Biochemist: How does a small protein grip a surface where exposed backbone and greasy side chains lie beside a cluster of charges? That is the problem at this site on a DUF411 domain-containing protein from Hyphomicrobiales.

The target is: MSVYKTPWCGCCEAWVEAMKDAGYAVTVQDLEDLTQIKKQAEVSPDLEGCHTAVLDGERQYVLEGHVPLDAIDKLLREEPDMRGIAAPGMPAGSLGMGDDSDAEYNVYAFTGSSADTPQLFYQAGRD

The starting minibinder, of 65 residues, is: DYEYVIDRMYDDWEIPEILAENDDYVRFLLRFRMKYSGFYYLGTFRYDRDENKLYMESAERVPPR

Structure prediction before any mutation:
């Protein structure tokens, strides 16, 4: 997993540590401006988060913002025909931003095409 | 200096409203523009003086000023 973040983002670092604790091999690249990474990753502008990660496997997936581990697990299990998933709006209590397992927020899947509307993929904080 | 970090990370930011400060951190409210999307947000932040890092506590998308 390659994570791109600004040097000064503390909550991004907390998310990185959670990925390492879950057993992901993580490479971090600090950049002052993430615009080119997000353009290359085809992140929907409405879904922009504080950092952008690329998860390499049989398929490459983009992880935008503070996506929870259970959403990543679902992504790898289902292997949807999507570019990636995102947790928009920098949700309070999300992974790396307070780590409240009861925090409720949505994770969306996106295709990389501006013509396609992001699809609800996972609902954090639901039983 | 937290204003330097803000200026590097975000565009078109306004002077922060200080909510709390001490020798360890500054908590503040900030209206800013994200570089990629160009959208504006109103966020609550904690700047850690020792780490020279920002921790976003919350943010919500807001109209352009």
């Amino acid at each position: 997993m390659s994570v791109y973040k600004t040097p000064w983002c503390g909550c991004c670092e907390a998310w990185v540590e959670a990925m390492k604790d879950a057993g992901y091999a993580v490479t971090v690249q600090d950049l002052e401006d993430l615009t080119q990474i997000k353009k290359q990753a085809e992140v929907s502008p409405d879904l922009e988060g504080c950092h952008t990660a690329v998860l390499d496997g049989e398929r490459q997936y983009v992880l935008e913002g503070h996506v929870p581990l259970d959403a990543i697990d679902k992504l790898l299990r289902e292997e949807p025909d999507m570019r990636g998933i995102a947790a928009p709006g920098m949700p309070a209590g999300s992974l790396g931003m307070g780590d409240d397992s009861d925090a409720e927020y949505n994770v969306y899947a996106f295709t990389g095409s501006s013509a396609d509307t992001p699809q609800l993929f996972y609902q954090a904080g639901r039983d | 200096d937290y204003e330097y970090v803000i200026d590097r990370m975000y565009d078109d930011w306004e002077i922060p409203e200080i909510l709390a400060e001490n020798d360890d951190y500054v908590r503040f409210l900030l209206r800013f523009r994200m570089k990629y999307s160009g959208f504006y947000y109103l966020g609550t932040f904690r700047y850690d003086r020792d780490e020279n890092k920002l921790y976003m506590e919350s943010a919500e998308r807001v109209p352009p000023r």

Structural biologist: All structures and binding effects here are computed, not measured. The binder's fourth strand pairs, through L54, with the backbone of target W8 and G10, while its first helix covers the W8 side chain. Binder M56 meets a sulfur-rich patch, and the loop carrying Y36 lies among the charges. Each candidate is built on, and compared with, the best design so far, which we call the template.

Biochemist: What happens with V5→A/F39→L?

Structural biologist: The rank is about the same, so the template stays. In the first helix, alanine still touches target W8, as valine does. On the third strand, leucine only grazes target P45 and D46, where phenylalanine rests, and binder R61 loses its salt bridge to D46. Those contacts seem to have some slack.

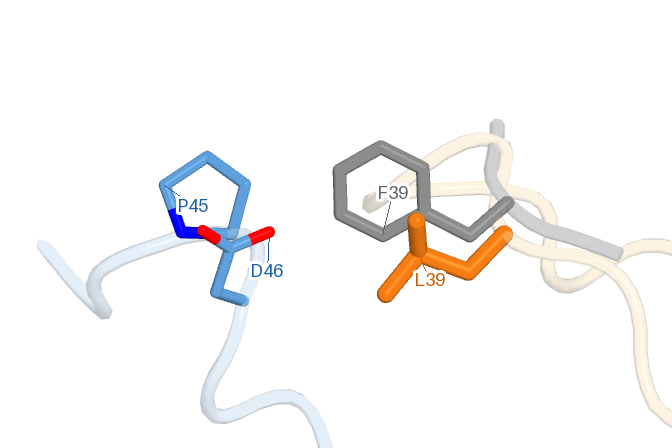
F39→L beside target P45 and D46, with the old side chain gray, the new one orange and target residues blue. These views use one predicted model apiece and draw its polar contacts as dashes; the description keeps to bonds found in a majority of the models.

Biochemist: And M9→V/Y36→E?

Structural biologist: Predicted binding is weaker. Binder Y36 lies against target T35, K38, K39, V43, P45 and E48, and hydrogen-bonds to the V43 backbone. Glutamate gives up much of that, bonding instead to the target's L34 backbone and bringing negative charge near D33 and E48. In the helix, valine loses methionine's reach to target C9. Either replacement could be costly.

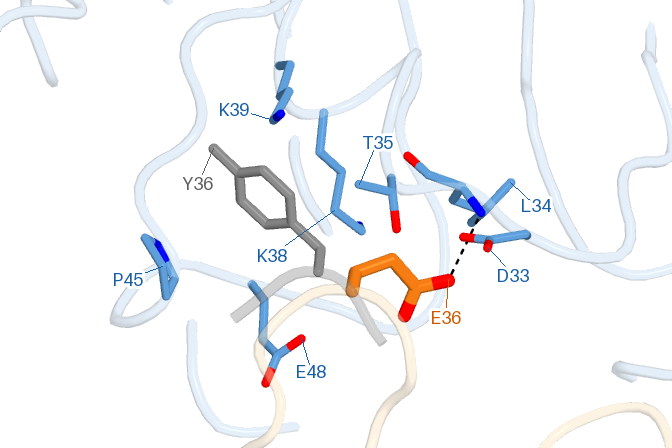
Y36→E among target D33, L34, T35, K38, K39, P45 and E48.

Biochemist: What about F39→Y/Y55→W?

Structural biologist: The predicted effect is neutral. Tyrosine adds a hydrogen bond to target D46. On the fourth strand, tryptophan extends position 55's contact from target G10 to C11 and A14, while binder K53 slips off G10. The added contacts bring no clear advantage, and neither replacement is kept.

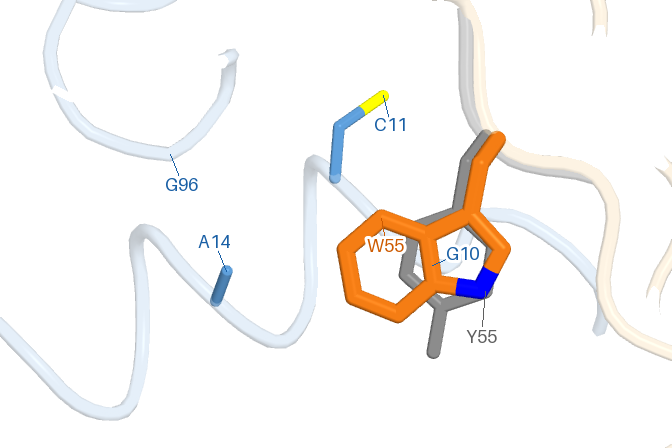
Y55→W with target G10, C11, A14 and G96.

Biochemist: How does P16→E/M56→A fare?

Structural biologist: It ranks far worse, and no reliable bound arrangement emerges. In the template, loop residue P16 has no lasting target contact, whereas M56 nestles against target C50, M90 and M97. Removing that hydrophobic contact is a plausible cause, though this pair cannot exclude an effect of losing the proline.

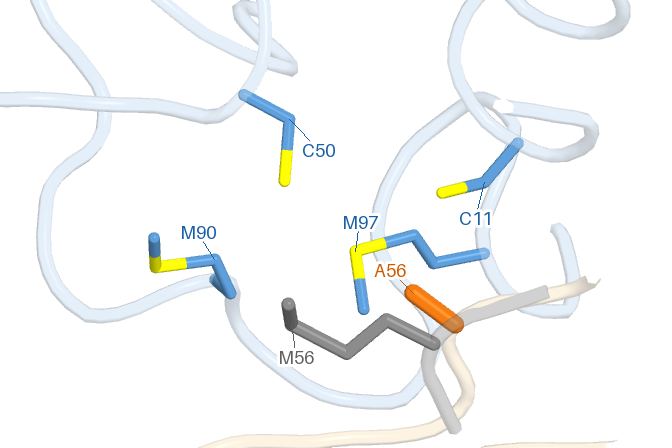
M56→A overlaid on the template's pose, with target C11, C50, M90 and M97.

Biochemist: What does F39→M/Y55→A do?

Structural biologist: It brings a large predicted loss. Methionine does not maintain phenylalanine's contact with target P45 and D46, and alanine leaves target G10, merely brushing M90. Glycine exposes backbone that a flat ring can cover, so losing Y55 may matter, but two rings disappear together here.

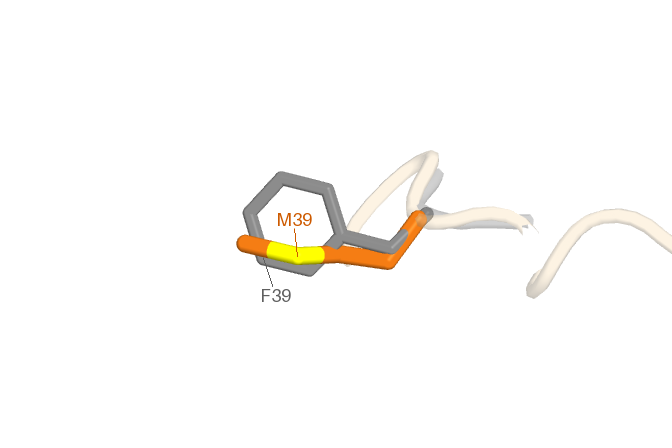
F39→M, with the earlier binder superimposed on the new pose.

Biochemist: And K35→P alone?

Structural biologist: This candidate underperforms in silico. The binder's loop lysine rests against target D33, while proline only skims T35. Proline removes a positive charge near an acidic residue and restricts the backbone next to binder Y36, and either effect might be unfavorable.

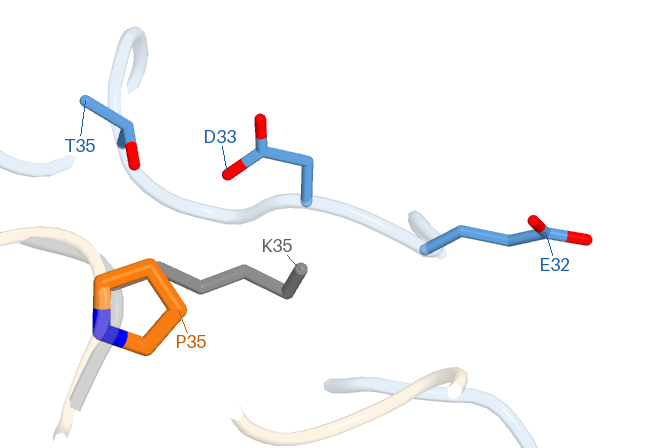
K35→P near target E32, D33 and T35.

Biochemist: What does Y55→W do by itself?

Structural biologist: Predicted binding is essentially unchanged, and the starting design remains the template. The larger ring again reaches target C11 and A14 as well as G10. Binder Y41 picks up target M90 and K53 loses G10, so the gains and losses may offset each other.

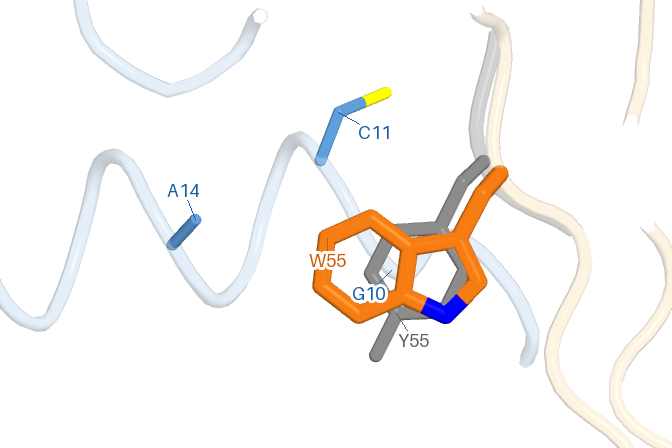
Y55→W beside target G10, C11 and A14.

Biochemist: How about F39→I?

Structural biologist: That ranks better, and I39 enters the template. Isoleucine hardly touches target P45 and D46, where the ring sits, while binder Y41 gains contact with target M90. That contact also appears in the previous, neutral candidate, so it is an incomplete explanation. Perhaps a beta-branched residue suits this strand better than phenylalanine or leucine does.

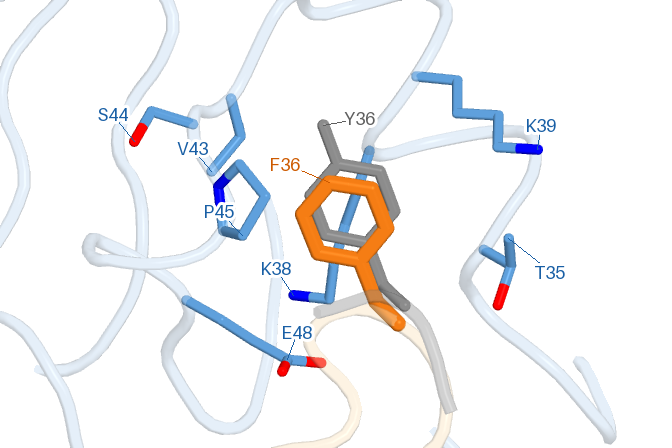
Y36→F among target T35, K38, K39, V43, P45 and E48.

Biochemist: Before carrying that forward, how does R8→F/Y36→F compare with the starting design?

Structural biologist: Predicted binding is much weaker, so the template takes only F39→I. In the helix, F8 still touches target W8 and E32 but cannot form arginine's salt bridge to E32. F36 keeps tyrosine's neighbors but lacks the hydroxyl that bonds to the target's V43 backbone. With packing preserved, the polar links look important, though their shares cannot be separated.

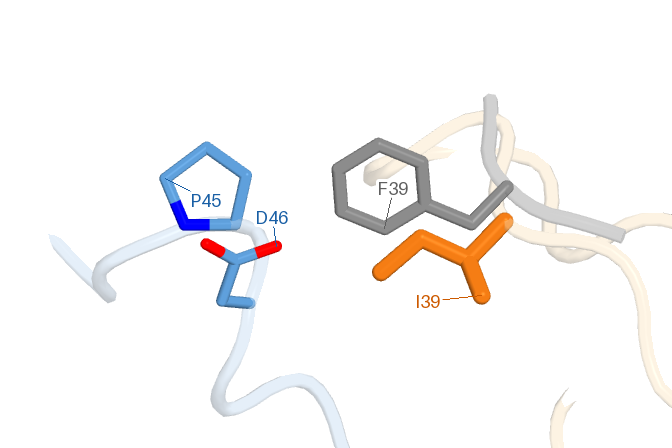
F39→I beside target P45 and D46.

Biochemist: With I39 in place, what comes of Y36→Q/R61→L?

Structural biologist: The predicted effect is strongly negative. Q36 hydrogen-bonds to target T35 and, through its backbone, E48, but loses K39 and V43. On the fourth strand, leucine forfeits arginine's salt bridge to target D46. Binder S37 and M9 also lose some packing, and new contacts from F32 and M34 to target M90 evidently do not compensate.

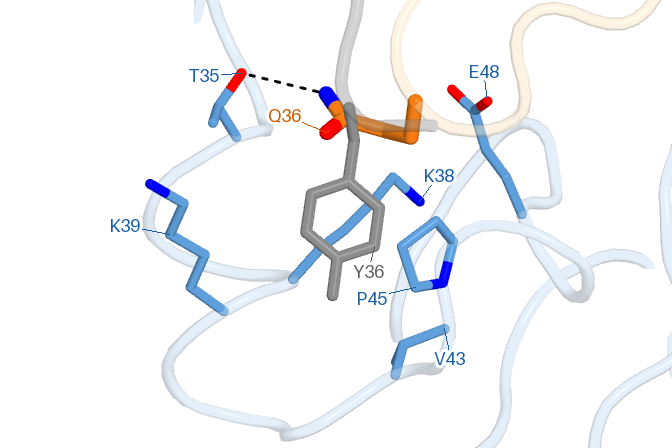
Y36→Q with target T35, K38, K39, V43, P45 and E48.

Biochemist: And M56→A on its own?

Structural biologist: It underperforms badly in silico, with no dependable placement on the target. This isolates position 56. In this template, methionine's long, flexible side chain against target C50, M90 and M97 appears to be an anchor that a methyl group cannot replace.

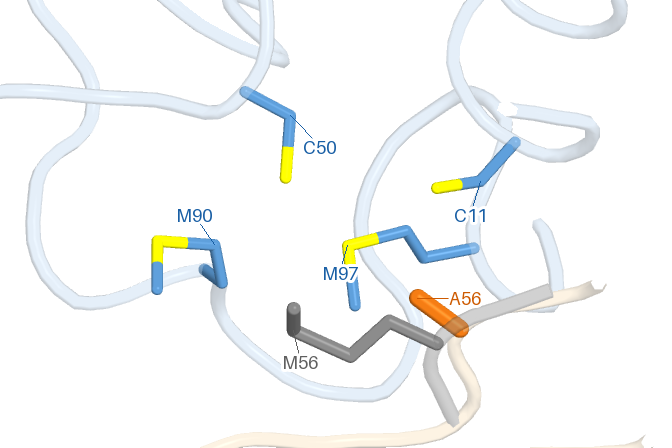
M56→A superimposed on the template's pose, near target C11, C50, M90 and M97.

Biochemist: What about Y36→N?

Structural biologist: It ranks worse. Asparagine touches target T35, K38 and E48 and hydrogen-bonds to E48, but loses K39, P45 and V43, including the backbone bond. Binder M9 also leaves target T6. A short amide apparently cannot span the surface that tyrosine covers.

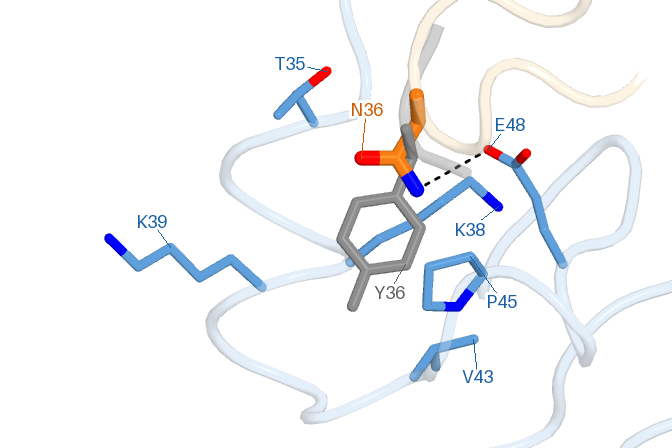
Y36→N among target T35, K38, K39, V43, P45 and E48.

Biochemist: What happens with Y55→W/M56→A?

Structural biologist: Predicted binding is stronger, and both replacements join the template. W55 covers target G10, C11 and A14, while A56 retains only M90 of methionine's partners. Binder Y10 and F32 now meet M90 as Y41 leaves it, and K53 gains a hydrogen bond to the target's P7 backbone. Separately, the tryptophan is neutral in the starting design and the alanine is very damaging in the I39 template. Perhaps the larger ring secures the strand, letting the smaller neighbor permit a different fit around M90.

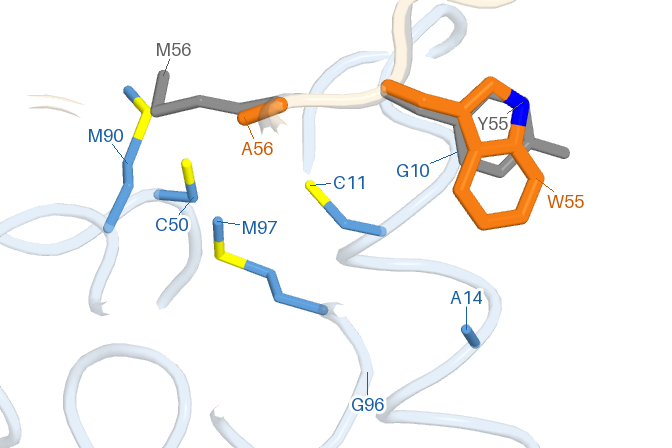
Y55→W/M56→A with target G10, C11, A14, C50, M90 and M97.

Biochemist: How does D24→R/K35→P compare?

Structural biologist: There is a large predicted loss, and the complex cannot be placed with confidence. Both are loop positions. In this template D24 has no persistent target contact, and K35 only brushes target E32, D33, T35 and E48. Proline's earlier cost suggests a backbone problem, but the charge reversal may contribute.

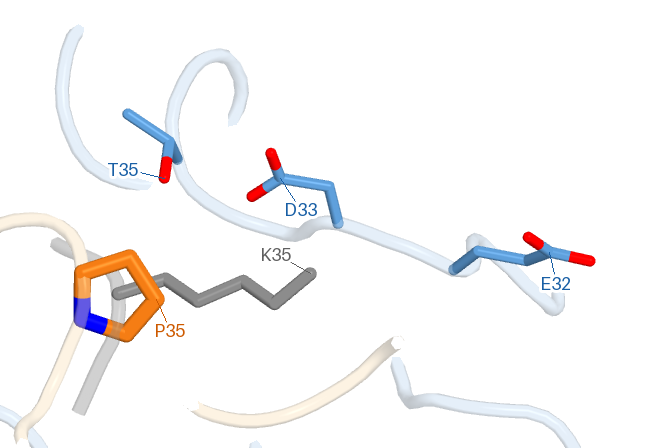
K35→P overlaid on the template's pose, beside target E32, D33 and T35.

Biochemist: And D1→G/R31→Y?

Structural biologist: This candidate outperforms the template in silico, so both are carried forward. Position 1 is the binder's amino terminus and position 31 lies on its second strand. Neither holds a steady target contact before or after, so the contacts do not explain the gain.

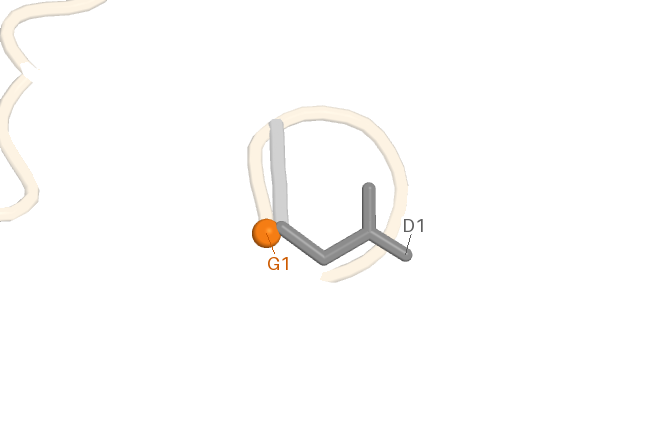
D1→G, with no target residue near enough to show.

Biochemist: What does R8→K/L54→F give?

Structural biologist: A predicted loss. Lysine preserves the contact with target W8 and the salt bridge to E32, and phenylalanine preserves the backbone pairing with W8 and G10. The only contact lost is between binder M9 and target T6. Altered shape may disturb the fit, but the contacts say little about which replacement is responsible.

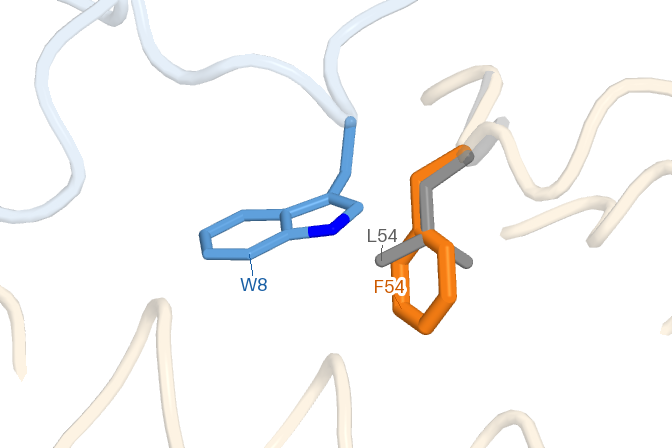
L54→F beside target W8.

Biochemist: What about W55→Y?

Structural biologist: It ranks far worse, with no trustworthy bound pose. The template's tryptophan covers target G10, C11 and A14, whereas tyrosine in earlier templates reaches only G10. This supports the inference that, with alanine at binder position 56, the interface depends on the larger ring.

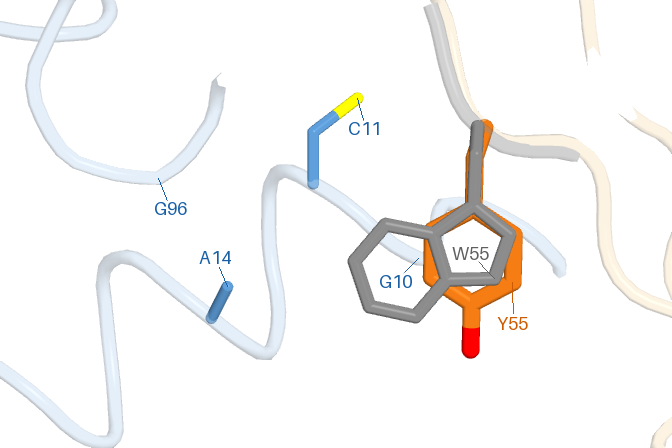
W55→Y laid over the template's pose, with target G10, C11, A14 and G96.

Biochemist: How does E3→L/P16→E fare?

Structural biologist: The rank hardly moves, and neither is kept. Position 3 in the helix and position 16 in a loop make no sustained target contact in either form. Binder K53 loses its touch on target G10, apparently at little cost.

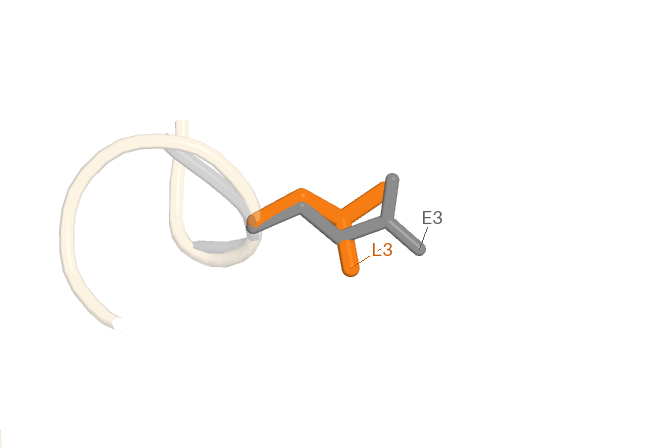
E3→L, with no target residue close enough to draw.

Biochemist: And A59→M?

Structural biologist: The predicted effect is negligible, so alanine stays. On the fourth strand, methionine adds target G89 to the existing M90 contact, but binder Y10 and F32 both lose M90. It may simply trade one way of covering that patch for another.

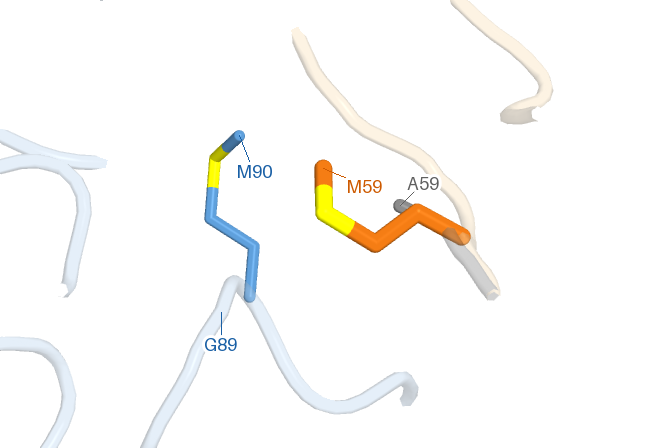
A59→M beside target G89 and M90.

Biochemist: Which design is best overall?

Structural biologist: The one carrying D1→G/R31→Y/F39→I/Y55→W/M56→A. It ranks far better than the start, and its predicted interface is confident.

Its sequence is: GYEYVIDRMYDDWEIPEILAENDDYVRFLLYFRMKYSGIYYLGTFRYDRDENKLWAESAERVPPR

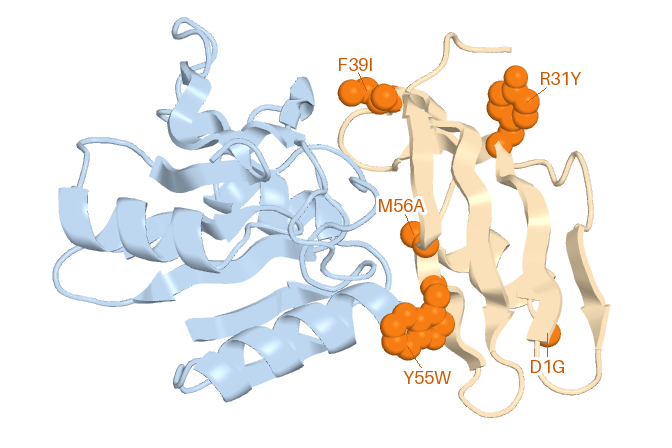
The final complex, with the target pale blue, the binder pale orange and side chains that differ from the start as orange spheres.

Biochemist: So what does this target want from a binder?

Structural biologist: The predictions favor a strand that pairs with the backbone of target W8 and G10, with leucine at binder position 54 and K53 bridging to target E13. Beside these they favor tryptophan at 55, covering target G10, C11 and A14, together with alanine at 56. In that arrangement binder Y10, F32, F45, A56 and A59 gather around target M90. With tyrosine at 55, methionine is strongly preferred to alanine at 56.

In the charged region, they favor tyrosine at binder position 36, offering both a broad ring and a hydroxyl for the target's V43 backbone. The best design also keeps R8 and M9 against target W8, salt bridges from R8 and R61 to target E32 and D46, and S37 bonded to target E48. Isoleucine is favored at 39 despite making little contact.

They argue against proline at binder position 35, acidic or smaller polar residues at 36, and alanine at 56 without tryptophan beside it.